A tryptophan, a glycine and residues of opposite charge crowd one short loop of the target, a ComF family protein from Bacteroidota. A nanobody at this site must accommodate greasy, polar and charged groups within a very small space.

Target sequence: MVYGSAKRYAADFLSLFYPRLCNGCKRALIQDEECLCSFCRYELPFTKIHNDRENSMSQVFWGRVDIETATALFYFQKGGKVQNLIHQFKYRGKTEIGIYLGKLLGRQLKNHPVWEPVDVIVPVPLHEKKQFKRGFNQSEVFGRGIRETFGRPMITDNLVRISRTGTQTRKARFKRWENVETVFSIKTPDTFRGKNVLLIDDVITTGSTLEACAQKLKAVKGVKVWLATIAMSV

Starting nanobody: EVQLVESGGGVVQPGGSLRLSCAASGFTFDDYTDYWYRQAAGIERELIATIMYTGKEKYVDSVKGRFTISRDNSENTMYLQMNSLRAEDTGLYYCARREKPLPGVLYWGQGTLVTVSS

This is the structural model for those sequences.
Amino acid sequence: MVYGSAKRYAADFLSLFYPRLCNGCKRALIQDEECLCSFCRYELPFTKIHNDRENSMSQVFWGRVDIETATALFYFQKGGKVQNLIHQFKYRGKTEIGIYLGKLLGRQLKNHPVWEPVDVIVPVPLHEKKQFKRGFNQSEVFGRGIRETFGRPMITDNLVRISRTGTQTRKARFKRWENVETVFSIKTPDTFRGKNVLLIDDVITTGSTLEACAQKLKAVKGVKVWLATIAMSV
Amino acid sequence: EVQLVESGGGVVQPGGSLRLSCAASGFTFDDYTDYWYRQAAGIERELIATIMYTGKEKYVDSVKGRFTISRDNSENTMYLQMNSLRAEDTGLYYCARREKPLPGVLYWGQGTLVTVSS
């Protein structure tokens, strides 16, 4: 532990010159704070709906896809603090925000009887064009934080997003393909067989993306699906 | 032509009961989920109960224990039995049906008015 003590004193010294800043209000963070100061953390609009199996997010999927339950970490309000954090995360490359939010969710789920049966984490795949532009998949980054505190492995690059808009063939000249349609596919279904899957994404609005992904996963024999996001629209 | 027609709405005293019916016609798939929604004046329509294609029933907390959704497949009709009615249950009640396969179009009835007043 010698390096642990020296590392802490060196980090304290460097913070006098290069302070870690709160991503909510930009004030300097103290030693026990990560990503957000205590005041900004207190103001976060936690839903805490993970405690109720039949909650407002899970209701979105009633009759659409048979999931076990769902949760969102926060309520999403236009112009609010959550929107600002997600914007910094997605568009300004502050991946530490996504990891931090994932850790918060993972702590909610750890040792929770409703969530305990989950075996693996699967992020909603980002469209290939957006992943190239952004340089990362935000759901995967969120998942890294969840993995750290929930303690479940994450499987990437198996559930994938592909364009179904076909290139024109001789036969397709009788059909006009003008729009790109998002299709999800599973590369190696045996990986998921019989697994309890936590499917994750950043923000839910209509639930269509999560529904489509969950349907693909549930087509694999024995798969059960739980859902989680950073935020839900109200 | 696909159609959902609600009936059974009316005026009732607090503590009273009503039974809503929703007759369905024109649907081609046997796998569907049925819903009841309600809309109070000036508020967005809210889901209150569902009976899934599996037969499983779900209720929001505000109606659980007082309302019962059911379905008679031979009559192609769904029902909402409403007991212990309260003033806050006043509103326009809609049935809805989601057909499989995905993405599953959601079809709506026209609504039936329920008024709970002294």

All structures and binding outcomes here are predictions, with no experimental measurements behind them. Numbering is sequential along each chain rather than following an antibody scheme, and residues belong to the nanobody unless marked as the target's. Each mutant is built from and compared with the working design, the best so far.

## Mutant 1: positions 33 and 58

Thr33→Tyr in CDR1 and Lys58→Asp in CDR2 are together predicted to weaken binding. One adds a ring and the other reverses a charge, but neither this mutant nor the start has a reliable pose, so contacts cannot explain the loss.

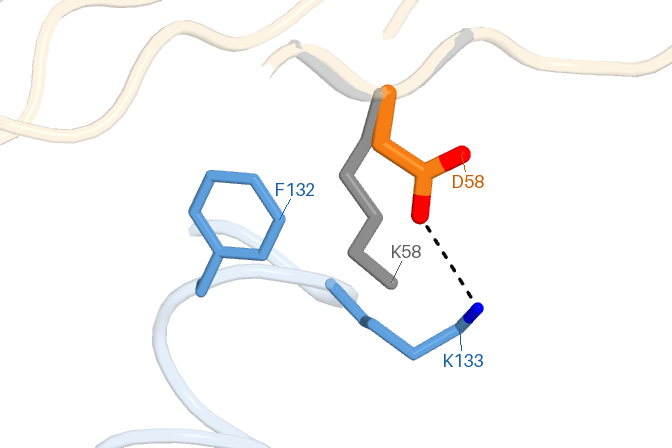
Lys58→Asp near target Phe132 and Lys133, with the old binder overlaid on the new pose (old side chain gray, new orange, target residues blue). The close-ups each come from a single predicted structure, whose polar contacts are dashed; the description keeps to bonds found in a majority of the models.

## Mutant 2: positions 54, 58 and 100

Combining Thr54→Asn and Lys58→Arg in CDR2 with Lys100→Pro in CDR3 gives a predicted loss. The nanobody's placement remains uncertain, leaving the cause unknown, and the start remains the working design.

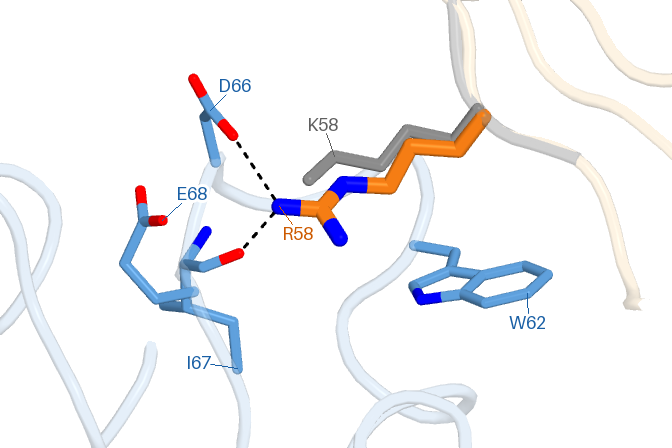
Lys58→Arg near target Trp62 and Asp66, with the old binder overlaid on the new pose.

## Mutant 3: positions 33, 58 and 102

With Thr33→Ser, Lys58→Asn and, in CDR3, Leu102→Arg, predicted affinity is far higher. A well-defined pose appears: Ser33 rests against target Gly63 and hydrogen-bonds to its backbone, Asn58 lies against target Trp62, and Arg102 has no lasting contact.

Glycine leaves its backbone accessible, which plausibly suits a small hydroxyl-bearing partner, although no single mutation can be credited. All three enter the working design.

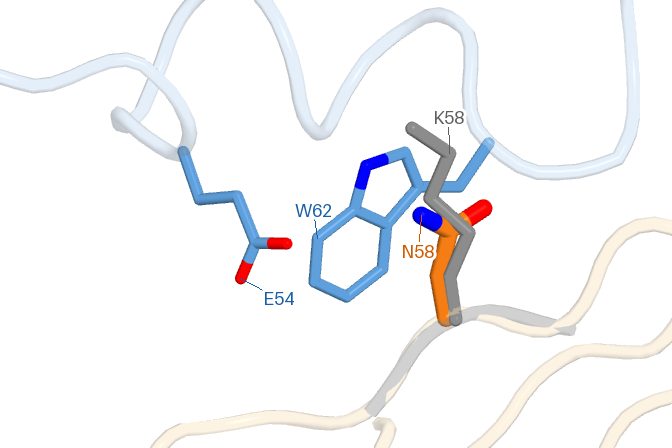
Lys58→Asn near target Glu54 and Trp62, with the old binder overlaid on the new pose.

## Mutant 4: positions 53, 56 and 102

Tyr53→Asn and Lys56→Ser in CDR2, along with Arg102→Tyr, are predicted to impair binding. Position 53 loses its hydrogen bond to target Gln215. Ser56 hydrogen-bonds to target Asp66, but gives up lysine's salt bridge to that residue and its bond to the backbone of target Ile67.

The pose shifts, with Tyr102 meeting target Arg64 and Thr206, and Pro103 meeting target Trp177. Meanwhile Tyr35 loses its hydrogen bond to the backbone of target Trp62, and Arg98 leaves target Arg64. The new packing apparently cannot repay these losses.

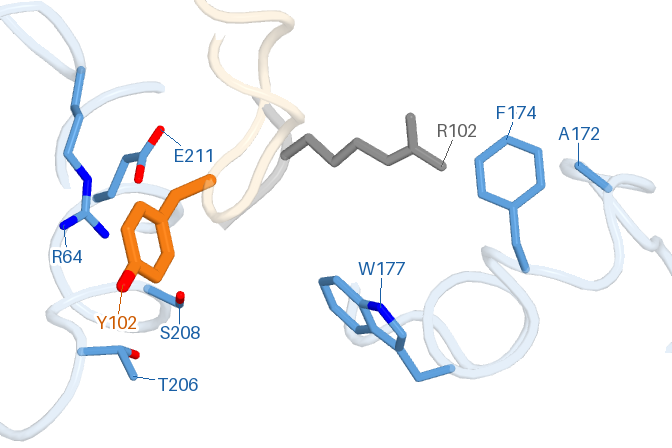
Arg102→Tyr among target residues including Arg64, Trp177 and Thr206.

## Mutant 5: positions 33, 100 and 103

Ser33→Asp, Lys100→Ile and Pro103→Val bring a large predicted loss, and no dependable pose remains. Previously, Lys100 has no stable contact and Pro103 only grazes target Glu211. Suspicion therefore falls on position 33, where a carboxylate cannot donate a hydrogen bond to target Gly63 as serine can.

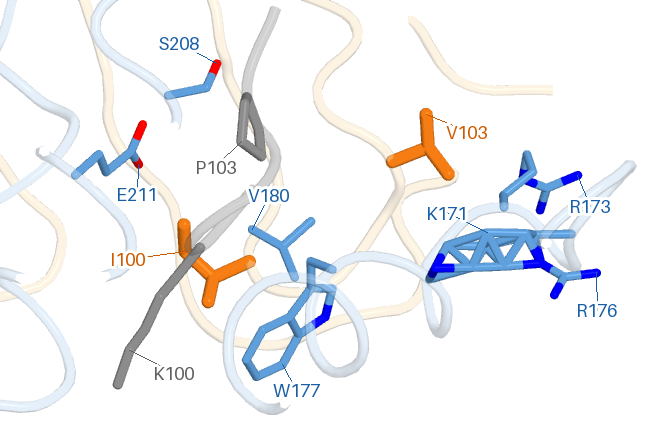
Pro103→Val and Lys100→Ile overlaid on the earlier pose, near target Trp177 and Glu211.

## Mutant 6: positions 29 and 98

After Phe29→Tyr in CDR1 and Arg98→Lys in CDR3, predicted affinity is lower. Position 29 has no steady contact either way. Arg98 lies against target Arg64 despite their like charges, while Lys98 keeps that contact and adds a salt bridge to target Glu211. These contacts do not account for the loss, a reminder that an extra salt bridge guarantees nothing.

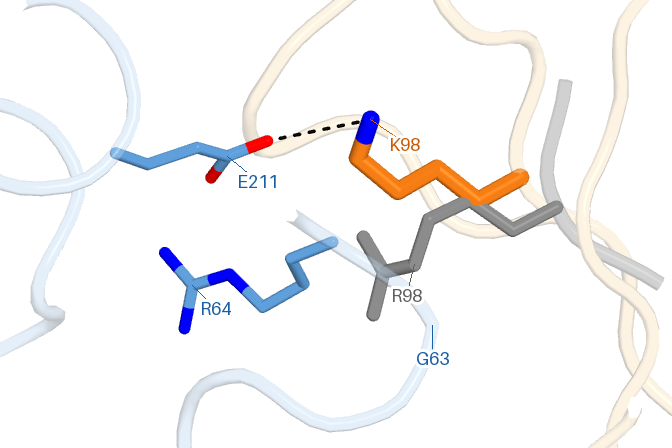
Arg98→Lys beside target Gly63, Arg64 and Glu211.

## Mutant 7: positions 33, 58 and 100

Ser33→Ala, Asn58→Lys and Lys100→Leu are predicted to weaken binding greatly. Lys58 stays against target Trp62 and gains a salt bridge to target Glu54, while Leu100 brushes target Gly63. Ala33 still touches that glycine but has no hydroxyl to bond with its backbone.

The pose moves, and Met52 loses contact with target Val65 and Asp66. The missing hydrogen bond is a plausible cause, though it is not tested alone.

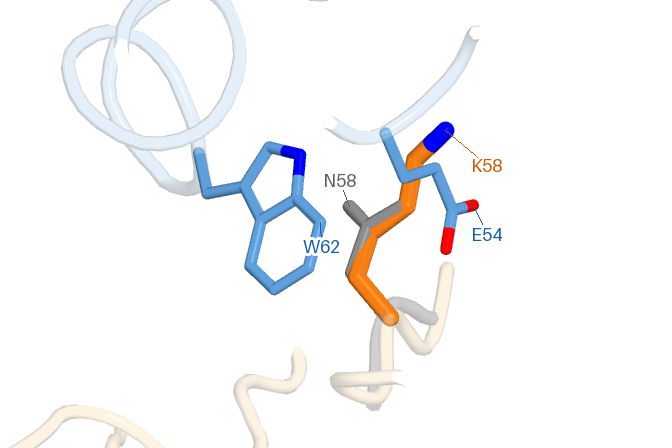
Asn58→Lys beside target Glu54 and Trp62.

## Mutant 8: positions 26, 33 and 50

Gly26→Arg and Ser33→Glu in CDR1, with Thr50→Val in CDR2, leave predicted affinity far lower and the pose unresolved. In the working design, Gly26 has no regular partner and Thr50 only skims target Trp62 and Gly63. A long, charged glutamate probably fits poorly where serine meets the target backbone.

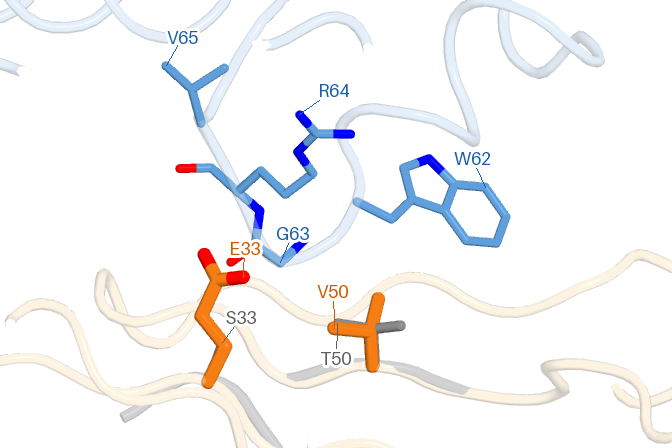
Ser33→Glu and Thr50→Val overlaid on the earlier pose, beside target Trp62 through Val65.

## Mutant 9: positions 27 and 52

Pairing Phe27→Trp in CDR1 with Met52→Leu in CDR2 produces a large predicted loss, with no trustworthy pose. Met52 lies across target Gly63, Val65 and Asp66, a contour that branched leucine may follow less well than flexible methionine. Alternatively, although Phe27 has no steady target contact, a larger ring could disturb CDR1.

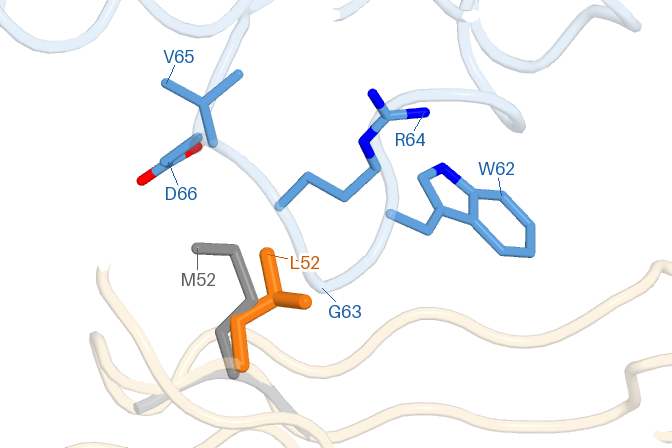
Met52→Leu overlaid on the earlier pose, beside target Trp62 through Asp66.

## Mutant 10: positions 26, 59 and 98

Gly26→Gln, Tyr59→Phe and Arg98→Trp are predicted to impair binding severely, and the nanobody can no longer be placed reliably. Of the original residues, Arg98 has the firmest contact, against target Arg64, whereas Tyr59 in CDR2 only grazes target Glu54 and Trp62. A rigid indole may be a poor substitute for that arginine.

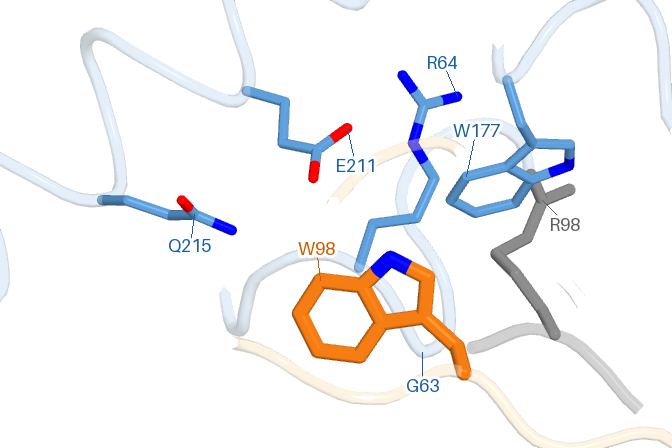
Arg98→Trp among target residues including Arg64, Trp177 and Glu211.

## Mutant 11: positions 33, 98 and 99

With Ser33→Arg, Arg98→Leu and Glu99→Leu, predicted affinity is much lower, and no clear pose emerges. Glu99 has no persistent contact to lose, but the other mutations replace the partners of target Gly63 and Arg64 at once. Arginine is likely too bulky for serine's place.

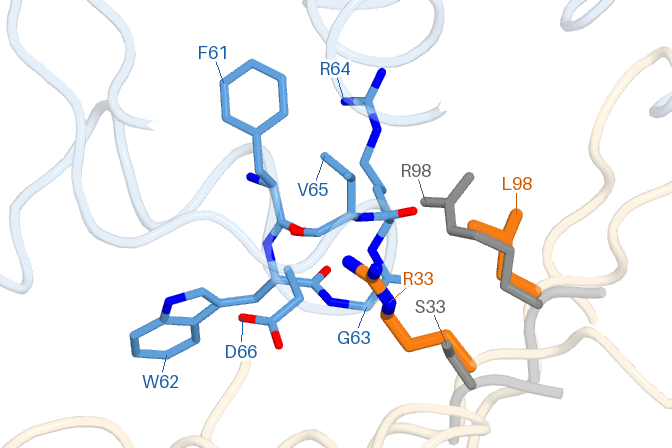
Ser33→Arg and Arg98→Leu overlaid on the earlier pose, beside target Phe61 through Asp66.

## Mutant 12: positions 54 and 100

Thr54→Asn and Lys100→Leu are predicted to strengthen binding over the working design, still mutant 3. Neither old residue holds a steady contact. Now Asn54 hydrogen-bonds to target Asp66, and Leu100 lightly touches target Gly63 and Arg64.

The amide may reach the carboxylate better than threonine's hydroxyl, and removing a positive charge near target Arg64 may also help. Both mutations are carried forward.

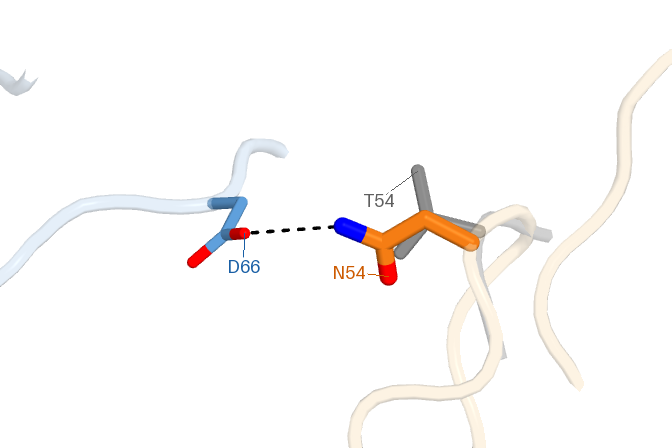
Thr54→Asn beside target Asp66.

## Mutant 13: positions 35, 54 and 101

Tyr35→Val in CDR1, Asn54→Arg and Pro101→Asp in CDR3 give a large predicted loss. Valine loses tyrosine's hydrogen bond to the backbone of target Trp62 and its contact with target Gly63. Arg54 fails to engage target Asp66 despite its opposite charge, suggesting that geometry matters here.

Position 101 remains without a stable partner, and a new backbone hydrogen bond from Leu100 to target Gln215 evidently does not compensate.

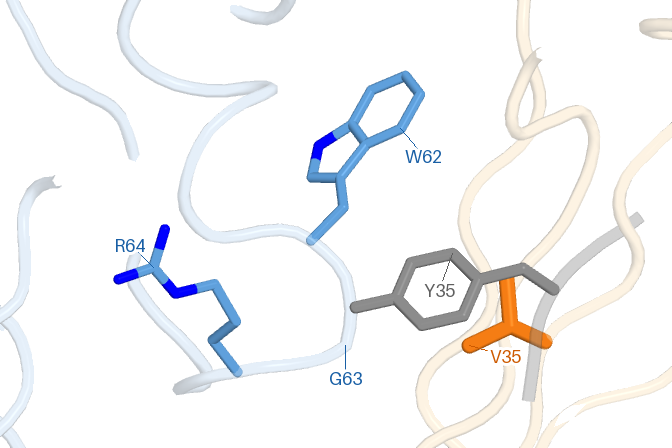
Tyr35→Val beside target Trp62, Gly63 and Arg64.

## Mutant 14: positions 35, 59 and 98

Together, Tyr35→Phe, Tyr59→Phe and Arg98→Gly are predicted to weaken binding sharply. Phe35 keeps its ring against target Gly63 but lacks the hydroxyl that bonds to the backbone of target Trp62. Gly98 abandons target Arg64, although Leu100 settles against it, and position 59 keeps its glancing contacts. Positions 35 and 98 are the likelier causes, but their effects cannot be separated.

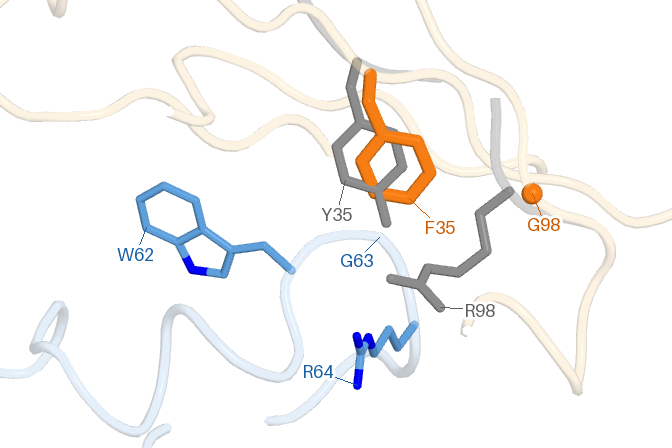
Tyr35→Phe and Arg98→Gly beside target Trp62, Gly63 and Arg64.

## Mutant 15: positions 59 and 100

Tyr59→Glu with Leu100→Thr lowers predicted affinity. Both positions retain their faint contacts and Pro101 gains one with target Gln215, so the contacts offer no clear explanation. Repulsion between Glu59 and target Glu54 is one possibility.

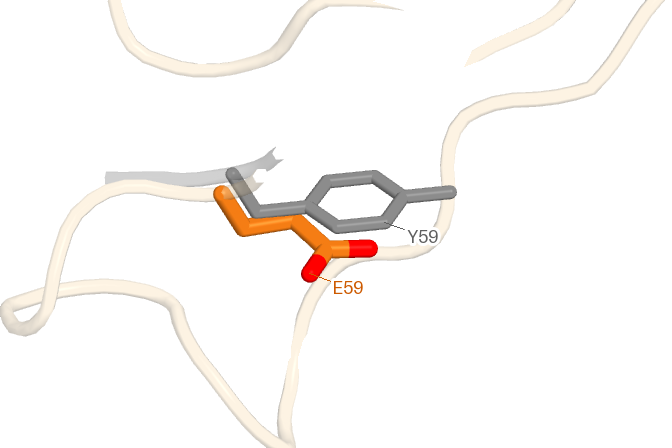
Tyr59→Glu, with no target residue close enough to be drawn.

## Mutant 16: positions 29, 57 and 58

Phe29→Ser, Glu57→Arg and Asn58→Lys yield a predicted gain over mutant 12, and all three are kept. Positions 29 and 57 have no lasting target contact before or after. Lys58 preserves the contact with target Trp62 and adds a salt bridge to target Glu54, a dual role suited to its long hydrocarbon stem and charged tip.

Nearby, Tyr35 gains packing against target Trp62, and Tyr53 against target Gly63 and Val65. Met52 releases that valine, and Lys56 loses its bond to the backbone of target Ile67.

Lys58 also occurs in the start and in mutant 7, both lacking Ser33, so any benefit may depend on serine holding the pose.

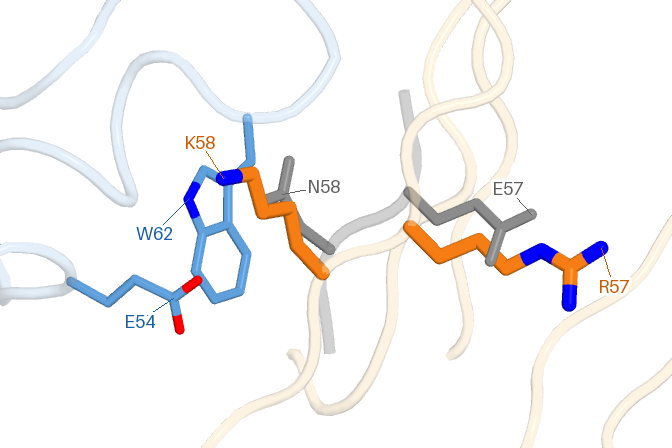
Asn58→Lys and Glu57→Arg, shown with target Glu54 and Trp62.

## The resulting design

Mutant 16 is the best overall, with a confidently modelled interface and far higher predicted affinity than the start. Its net mutations are Phe29→Ser, Thr33→Ser, Thr54→Asn, Glu57→Arg, Lys100→Leu and Leu102→Arg.

Final sequence: EVQLVESGGGVVQPGGSLRLSCAASGFTSDDYSDYWYRQAAGIERELIATIMYNGKRKYVDSVKGRFTISRDNSENTMYLQMNSLRAEDTGLYYCARRELPRPGVLYWGQGTLVTVSS

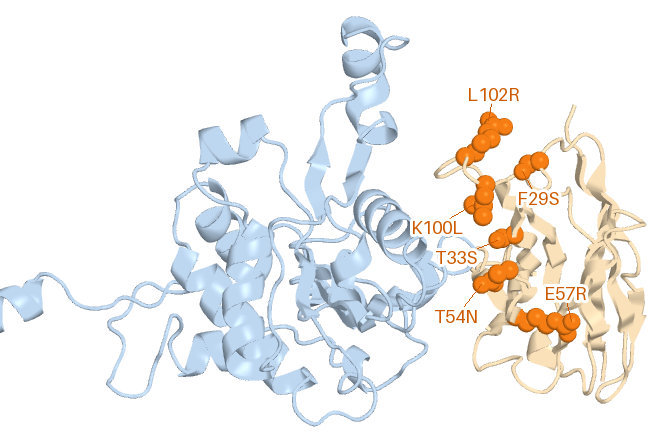
The final complex, with the target pale blue, the nanobody pale orange and side chains that differ from the start as orange spheres.

## What this target wants

The predictions favor hydroxyl groups that reach the target loop's backbone: a small Ser33 for target Gly63 and an aromatic Tyr35 for target Trp62. Leu47, Thr50, Lys58 and Val60 surround that tryptophan, while flexible Met52 and aromatic Tyr53 cover the adjoining loop. The target's acids are best met by donors and positive charges, with Asn54 and Lys56 at target Asp66, and Lys58 and framework Lys64 at target Glu54.

They also favor keeping Arg98 against target Arg64 despite the like charges, since every mutant replacing it fares worse. They argue against bulk or charge at position 33, removing either backbone-binding hydroxyl, and trading CDR2's polar contacts for CDR3 packing. Because the mutations come in groups, each of these preferences remains an inference.